A leucine on a strand of the target, a gas vesicle protein from a Nitrososphaerota archaeon (possibly just one domain), offers both a greasy side chain and a backbone open to hydrogen bonding. Nearby lie a hydrophobic helix and a charged loop.

Target sequence: MSSDSRHKSKFDGRIGLLKIFAGIINPSEKGEIPLTLNVHGTIVSGLMIGMKPYYEEIRKIFVDATKSSSRKHASVAKEEFKMVFDKIEEPPNSKELVEGEYEFNHIFMRNTKIYNGTQVIPSTGTTYWIGKIESIDGFFLGMIHPLES

Starting 65-residue minibinder: MLSPEEEAAELIEKLRKLAAKAKNEFVKKRLEQAAEFIEENGAQISDFPESSLERIIDEYEEKDQ

Predicted structure:
């Protein structure tokens, strides 16, 4: 009973179009696009952002989490992330984008909520999210807006 | 209410308008590719992020300065 699925002619639509938008957004430092994804039955809804701002926020969270340990743990963590970020933080120019265009195989999101059955994660606030484009079953541009009572 | 075909046509027009406006060739090409892709395959869009894309276009042009 899966015949006549509206997906039979849209295989390239789910991956191709999303890759096109990823190519524009991932090198962006300030850009964001509202996006809702279906990842194997889990709904991921939030703001798609670039790679650099995503890792900058992850770095802040990681460094902040080690501040109560303070001493060597914070210093080592900062150094490890600096080495990774030094490789990532240089924004590509137009020539590098063309040559490395398909390095963007991921979607980076902020202000994200994850819906799995009756679960919403996080239950309060939002989270950051990263996922592979090829793992996405479907998407729409826009965010889920919960009904308010 | 717009049909799926009318929603796609409106989206294509908006993407081509943004592409014409973009001066960065990478961004322009990607927006044109998106419009062509939707024209050939269709798309599901519930909320077109026109102002977000405009800001991204402007960002690329600032970087090119």
């Amino acid at each position: 009973m899966s015949s006549d699925s509206r997906h039979k002619s849209k295989f390239d639509g789910r991956i191709g179009l999303l890759k096109i938008f990823a190519g524009i957004i991932n090198p962006s430092e300030k850009g964001e696009i509202p996006l809702t994804l279906n990842v194997h039955g889990t709904i991921v809804s939030g703001l798609m952002i670039g790679m650099k701002p995503y890792y900058e926020e992850i770095r802040k969270i990681f460094v902040d989490a080690t501040k109560s340990s303070s001493r060597k743990h914070a210093s080592v963590a900062k150094e490890e992330f600096k080495m990774v970020f030094d490789k990532i933080e240089e924004p590509p120019n137009s020539k590098e984008l063309v040559e490395g265009e398909y390095e963007f195989n991921h979607i980076f999101m902020r202000n994200t909520k994850i819906y799995n059955g009756t679960q919403v994660i996080p239950s309060t606030g939002t989270t950051y999210w990263i996922g592979k484009i090829e793992s996405i079953d479907g998407f729409f541009l826009g965010m889920i807006h919960p009904l308010e009572s | 209410m717009l049909s799926p075909e009318e929603e796609a046509a409106e989206l294509i027009e908006k993407l081509r308008k943004l592409a014409a406006k973009a001066k960065n060739e990478f961004v322009k090409k990607r927006l044109e590719q998106a419009a062509e892709f939707i024209e050939e395959n269709g798309a599901q869009i519930s909320d077109f992020p026109e102002s977000s894309l405009e800001r991204i276009i402007d960002e690329y042009e600032e970087k090119d300065q």

That leucine is the target's Leu141. Every structure and outcome here is computed, not measured. Each mutant is made from, and compared with, the best design so far, called the parent sequence.

What does L15V+D47I+E59H do? Binder Leu15 has no steady contact, Asp47 pairs backbones with target Leu141, and Glu59 hydrogen-bonds to the target's Ser28–Lys30 loop.

Result: A large predicted loss, with no reliable pose. Histidine may be unable to replace glutamate's hydrogen bonds, though any of the swaps could be responsible.

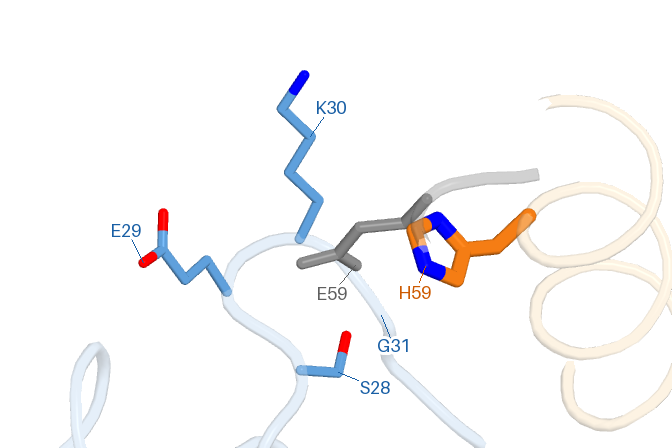
E59H laid onto the parent's pose near target Ser28, Glu29 and Lys30, with the old side chain gray, the new orange and target residues blue. These views use one predicted model apiece and draw its polar contacts as dashes; the text goes by what most predictions agree on, which may be fewer bonds.

How does R30K+Y60Q fare? Binder Arg30 rests on target Ile20 and Ile24, and Tyr60 hydrogen-bonds to that Ile24's backbone.

Result: It scores about level, so the parent sequence stays. Binder Lys30 keeps only the Ile24 contact and Gln60 holds none. The pose shifts, and a new salt bridge from binder Lys29 to target Glu99 may help compensate.

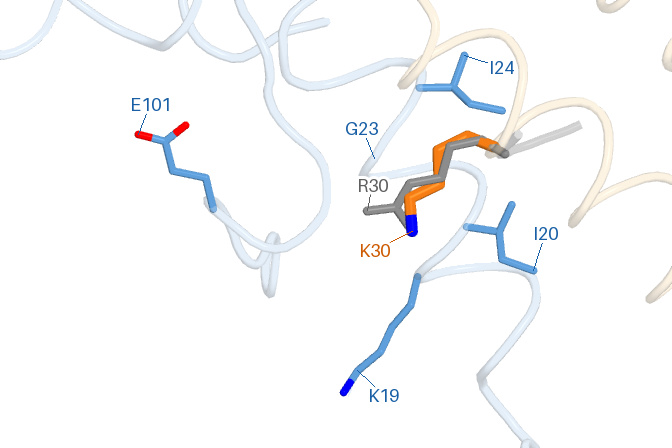
R30K beside target Ile20 and Ile24.

What about F26L+N41V? Binder Phe26 lies against target Gly23 and Leu97, while Asn41 grazes target Lys10.

Result: Predicted binding is far weaker, and the pose is uncertain. A flat ring may cover the surface at glycine better than leucine can, but the swaps are not separated.

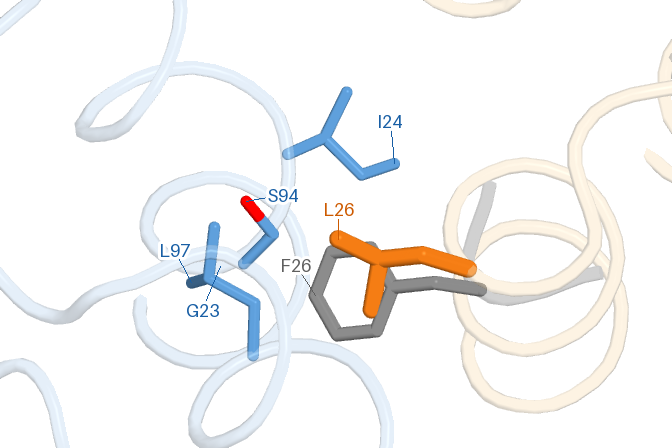
F26L near target Gly23 and Leu97.

What follows from Y60H+E62F? Binder Tyr60 bonds to the backbone of target Ile24, and Glu62 brushes target Lys30.

Result: The mutant scores below the parent sequence. Binder His60 only skims the target, Phe62 finds no steady partner, and Asp47 loses its backbone pairing. Since the Y60Q mutant gave up the same bonds without penalty, the contacts leave this unexplained.

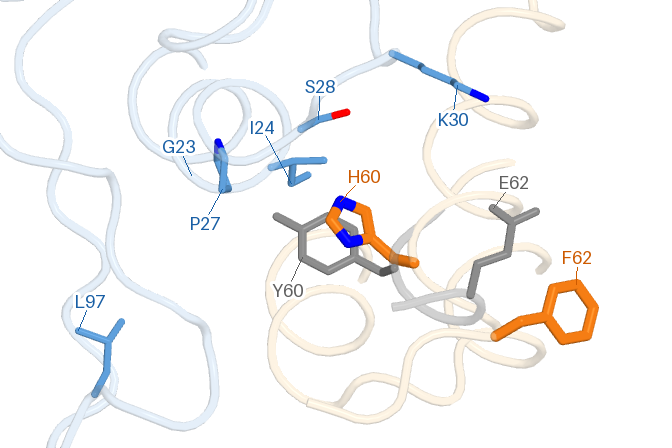
Y60H+E62F near target Ile24, Ser28 and Lys30.

Where does F37S+I38Y+E59L land? Binder Phe37 covers target Gly13, Gly16, Leu17 and Ile20, Ile38 touches the same Leu17, and Glu59 holds the charged loop.

Result: Far below the parent sequence, without a dependable pose. Serine probably leaves the helix face uncovered, and leucine's side chain cannot hydrogen-bond to the loop.

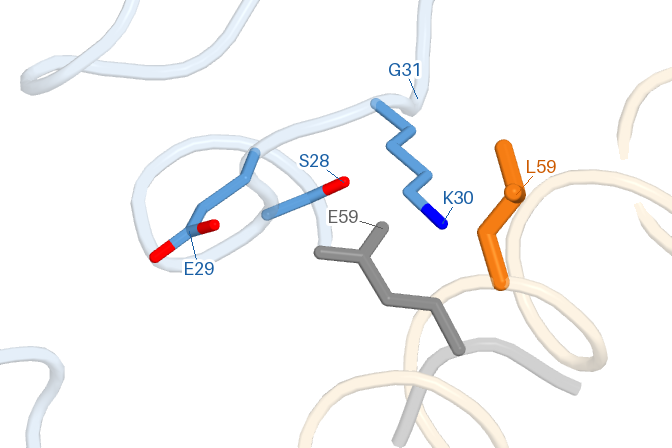
E59L laid onto the parent's pose at target Ser28, Glu29 and Lys30.

How does A34F+I56L+E59N compare? Binder Ala34 sits lightly by target Leu17 and Ile20, Ile56 meets target Ile25, Gly31 and Ile33, and Glu59 bonds to the loop.

Result: It is predicted to destabilize the complex greatly, and no clear pose emerges. Phenylalanine may crowd the helix, or asparagine may fall short of the loop.

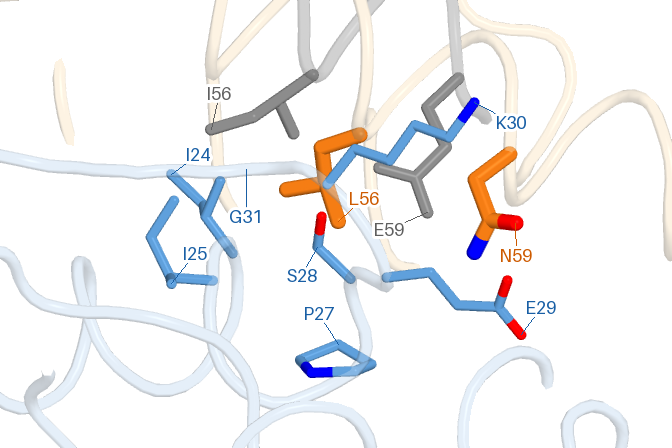
I56L+E59N near target Ile25, Ser28 and Gly31.

What does R55F+Y60Q bring? Binder Arg55 has no steady contact, and Tyr60 bonds to the backbone of target Ile24.

Result: A predicted gain, and this becomes the parent sequence. Binder Phe55 settles onto target Ile25, Ser28 and Gly31, while Gln60 has no lasting contact. The pose shifts, with binder Gln44 pairing with target Leu141 as Asp47 lets go. The ring's nonpolar packing is the likelier cause, as Y60Q brought no gain alongside R30K.

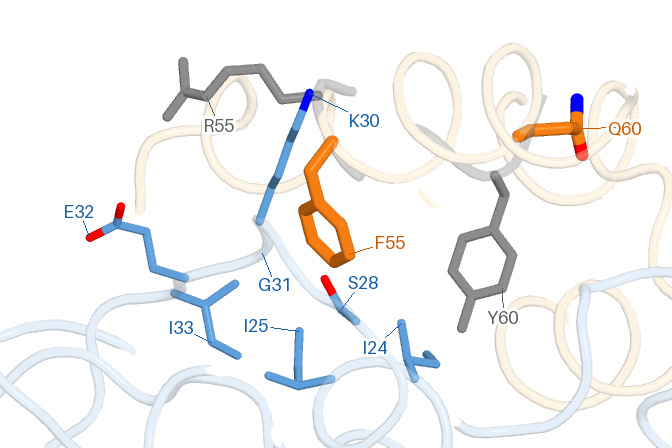
R55F+Y60Q near target Ile25, Ser28 and Gly31.

What happens with N41R+Q44M+F48T? Binder Asn41 grazes target His7, Gln44 touches target Phe140 and pairs with Leu141, and Phe48 contacts target Ile33, Pro34, Leu141 and Gly142.

Result: The mutant is expected to reduce affinity sharply, and its placement is unreliable. Threonine may be too small for that hydrophobic patch, though the other swaps could contribute.

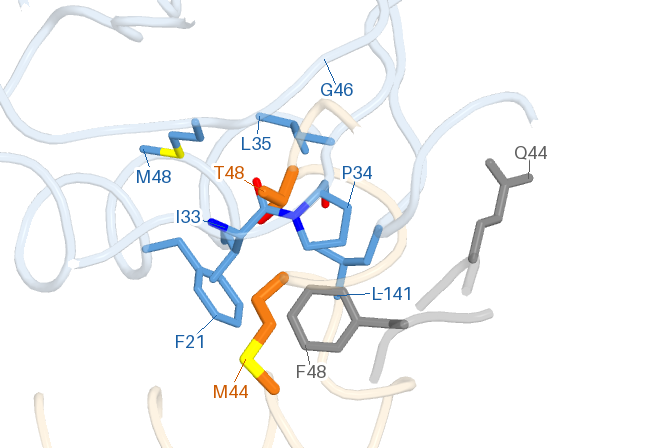
F48T and Q44M laid onto the parent's pose, with target Ile33, Pro34 and Leu141.

How does F26Y+K29N+R30K perform? Binder Phe26 touches target Gly23, Leu97 and Phe104. Binder Lys29 leans on target Glu99, and Arg30 forms a salt bridge with it while touching target Ile20 and Ile24.

Result: Predicted binding is stronger, and all three swaps carry forward. Binder Tyr26 adds a hydrogen bond to the backbone of target Gly23, Lys30 keeps the salt bridge, and Asn29 has no steady contact. A ring with a polar anchor plausibly helps, but its effect is not isolated.

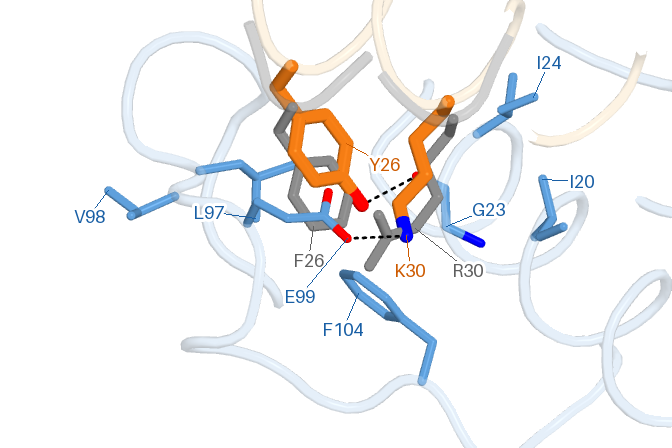
F26Y+R30K with target Gly23, Ile24, Leu97 and Glu99.

What about N24H+Y26M+S46Y? Binder Asn24 bonds to the backbone of target Ser94, Tyr26 holds target Gly23, Leu97 and Glu99, and Ser46 touches target Phe140 and pairs with Leu141.

Result: It scores far below the parent sequence. Binder Tyr46 preserves the strand contacts, but His24 and Met26 disengage and Lys30 loses its salt bridge. Release of this end of the interface is the likely cause.

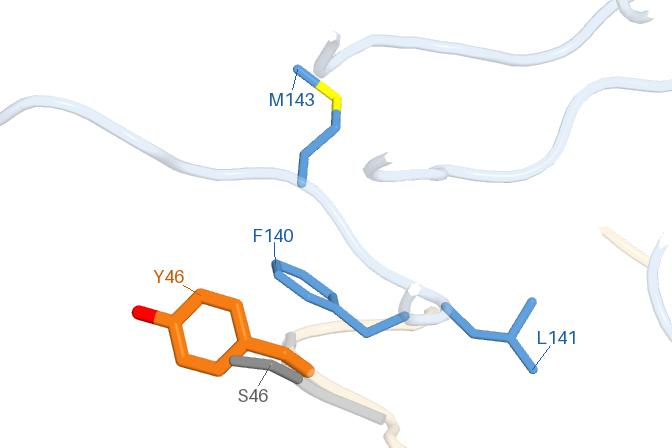
S46Y beside target Phe140 and Leu141.

What does E25P+Q44D do? Binder Glu25 has no steady contact, while Gln44 lies along target Phe140 and Leu141.

Result: A predicted loss. Binder Asp44 keeps the pairing and gains a salt bridge to target Arg14, yet Tyr26 and Lys30 both leave target Glu99. Proline may disturb the start of their helix.

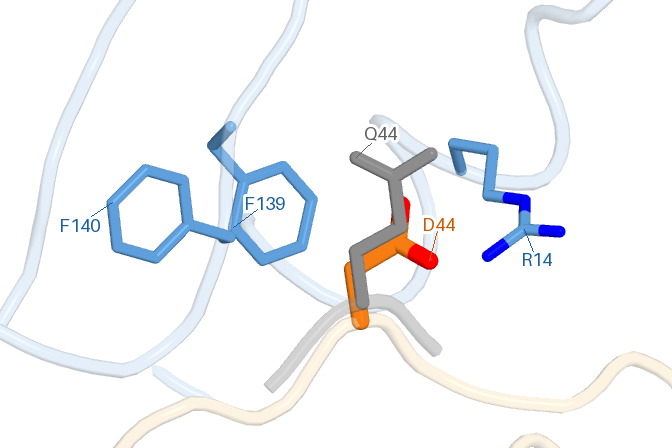
Q44D with target Arg14 and Phe140.

How does Q33V+I38M fare? Binder Gln33 touches target Ile20 and hydrogen-bonds to Glu99, and binder Ile38 rests on target Leu17.

Result: Predicted binding is much weaker. Both new side chains keep the nonpolar contacts, but valine cannot bond to target Glu99, and binder Asn24 releases target Ser94. These lost polar links may account for part of the drop.

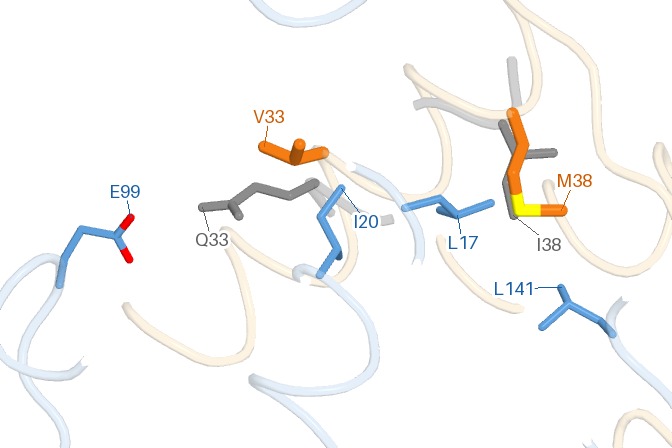
Q33V+I38M near target Leu17, Ile20 and Glu99.

Where does F37M+D47Y+F48V fall? Binder Phe37 covers the target helix, Asp47 bonds to target His145, and Phe48 sits among target Ile33, Pro34 and Leu141.

Result: A large predicted loss, with no trustworthy pose. Removing both rings probably costs too much hydrophobic packing.

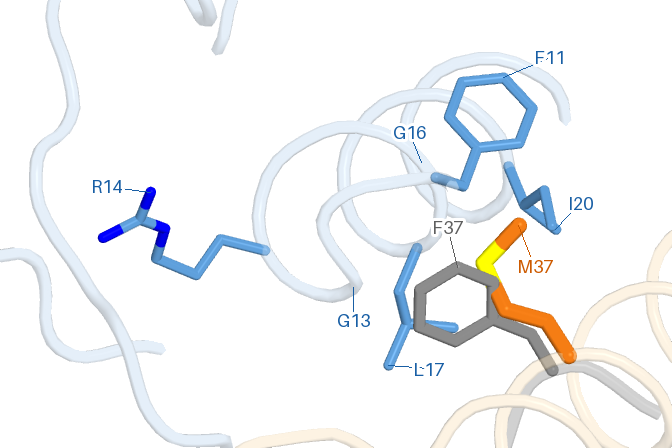
F37M over target Gly13, Gly16, Leu17 and Ile20.

And F37Y+A43V? Binder Phe37 spans the target surface from Gly13 to Ile20, and Ala43 just reaches target Leu17.

Result: Predicted binding is essentially unchanged, and neither swap is kept. Binder Tyr37 retains most of the packing and bonds to the backbone of target Gly13, while Val43 contacts target Leu17, Phe139 and Leu141. Either ring seems to fit, but the added contacts bring no evident benefit.

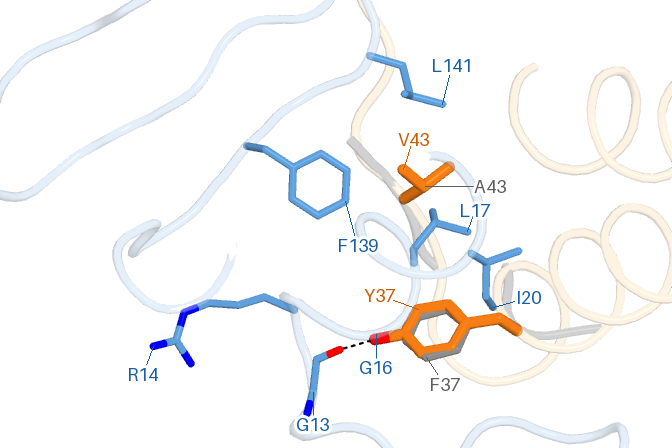
F37Y+A43V with target Gly13, Leu17, Phe139 and Leu141.

What comes of P4I+Q44D+F55R? Binder Pro4 has no steady contact, Gln44 pairs with target Leu141, and Phe55 touches target Ile24, Ile25, Ser28, Lys30 and Gly31.

Result: It is expected to reduce affinity. None of the new residues holds the target steadily. This fits a useful role for binder Phe55, although Q44D also appeared in an earlier lower-scoring mutant.

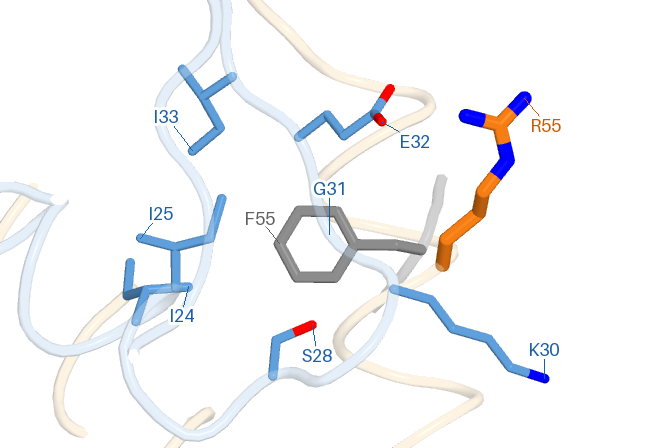
F55R near target Ile24, Ile25 and Gly31.

How does N24D+S46E+E50L compare? Binder Asn24 bonds to the backbone of target Ser94, Ser46 lies along target Phe140 and Leu141, and Glu50 has no steady partner.

Result: It scores above the parent sequence and replaces it. Binder Asp24 hydrogen-bonds to target Ser94, Glu46 keeps the strand contacts, and Leu50 stays unengaged. Binder Asn41 and Gln44 gain contacts with target Arg14 and Asp12, respectively, while the links to target His145 and the salt bridge to Glu99 disappear. The contacts single out no one cause.

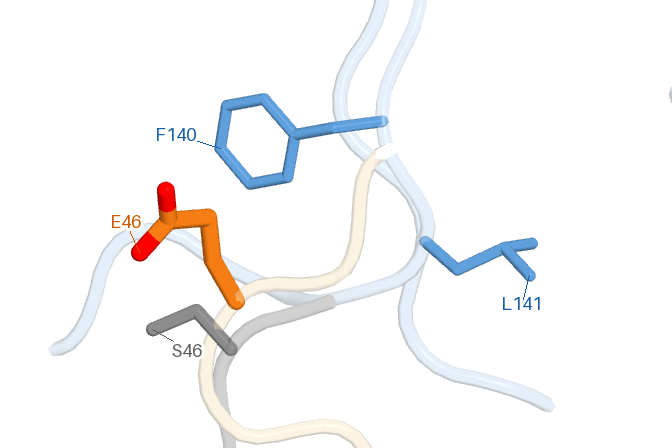
S46E beside target Phe140 and Leu141.

This mutant is the best overall, with a confidently modelled interface and much stronger predicted binding than the start. It carries N24D+F26Y+K29N+R30K+S46E+E50L+R55F+Y60Q.

Final sequence: MLSPEEEAAELIEKLRKLAAKAKDEYVKNKLEQAAEFIEENGAQIEDFPLSSLEFIIDEQEEKDQ

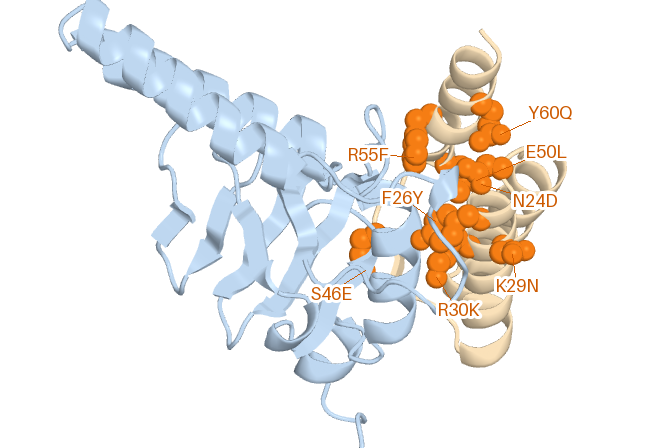
The final complex, target pale blue and binder pale orange, with side chains changed from the start as orange spheres.

The predictions favor a binder strand at positions 44–46 that pairs with target Leu141, flanked by aromatic rings. Binder position 26 suits tyrosine over target Gly23 and Leu97, and position 37 takes phenylalanine or tyrosine over target Gly16, Leu17 and Ile20. Binder Phe48 covers target Ile33 and Pro34, and Phe55 covers target Ile24, Ile25 and Gly31.

Around this core, they favor hydrogen-bonding side chains: binder Asp24 for target Ser94, Gln33 for target Glu99, and Glu59 for the target's Ser28–Lys30 loop. They disfavor mutants that replace the rings with nonaromatic residues, remove binder Gln33 or Glu59, or introduce Pro25 or Asp44. Because every swap came with others, each preference remains an inference.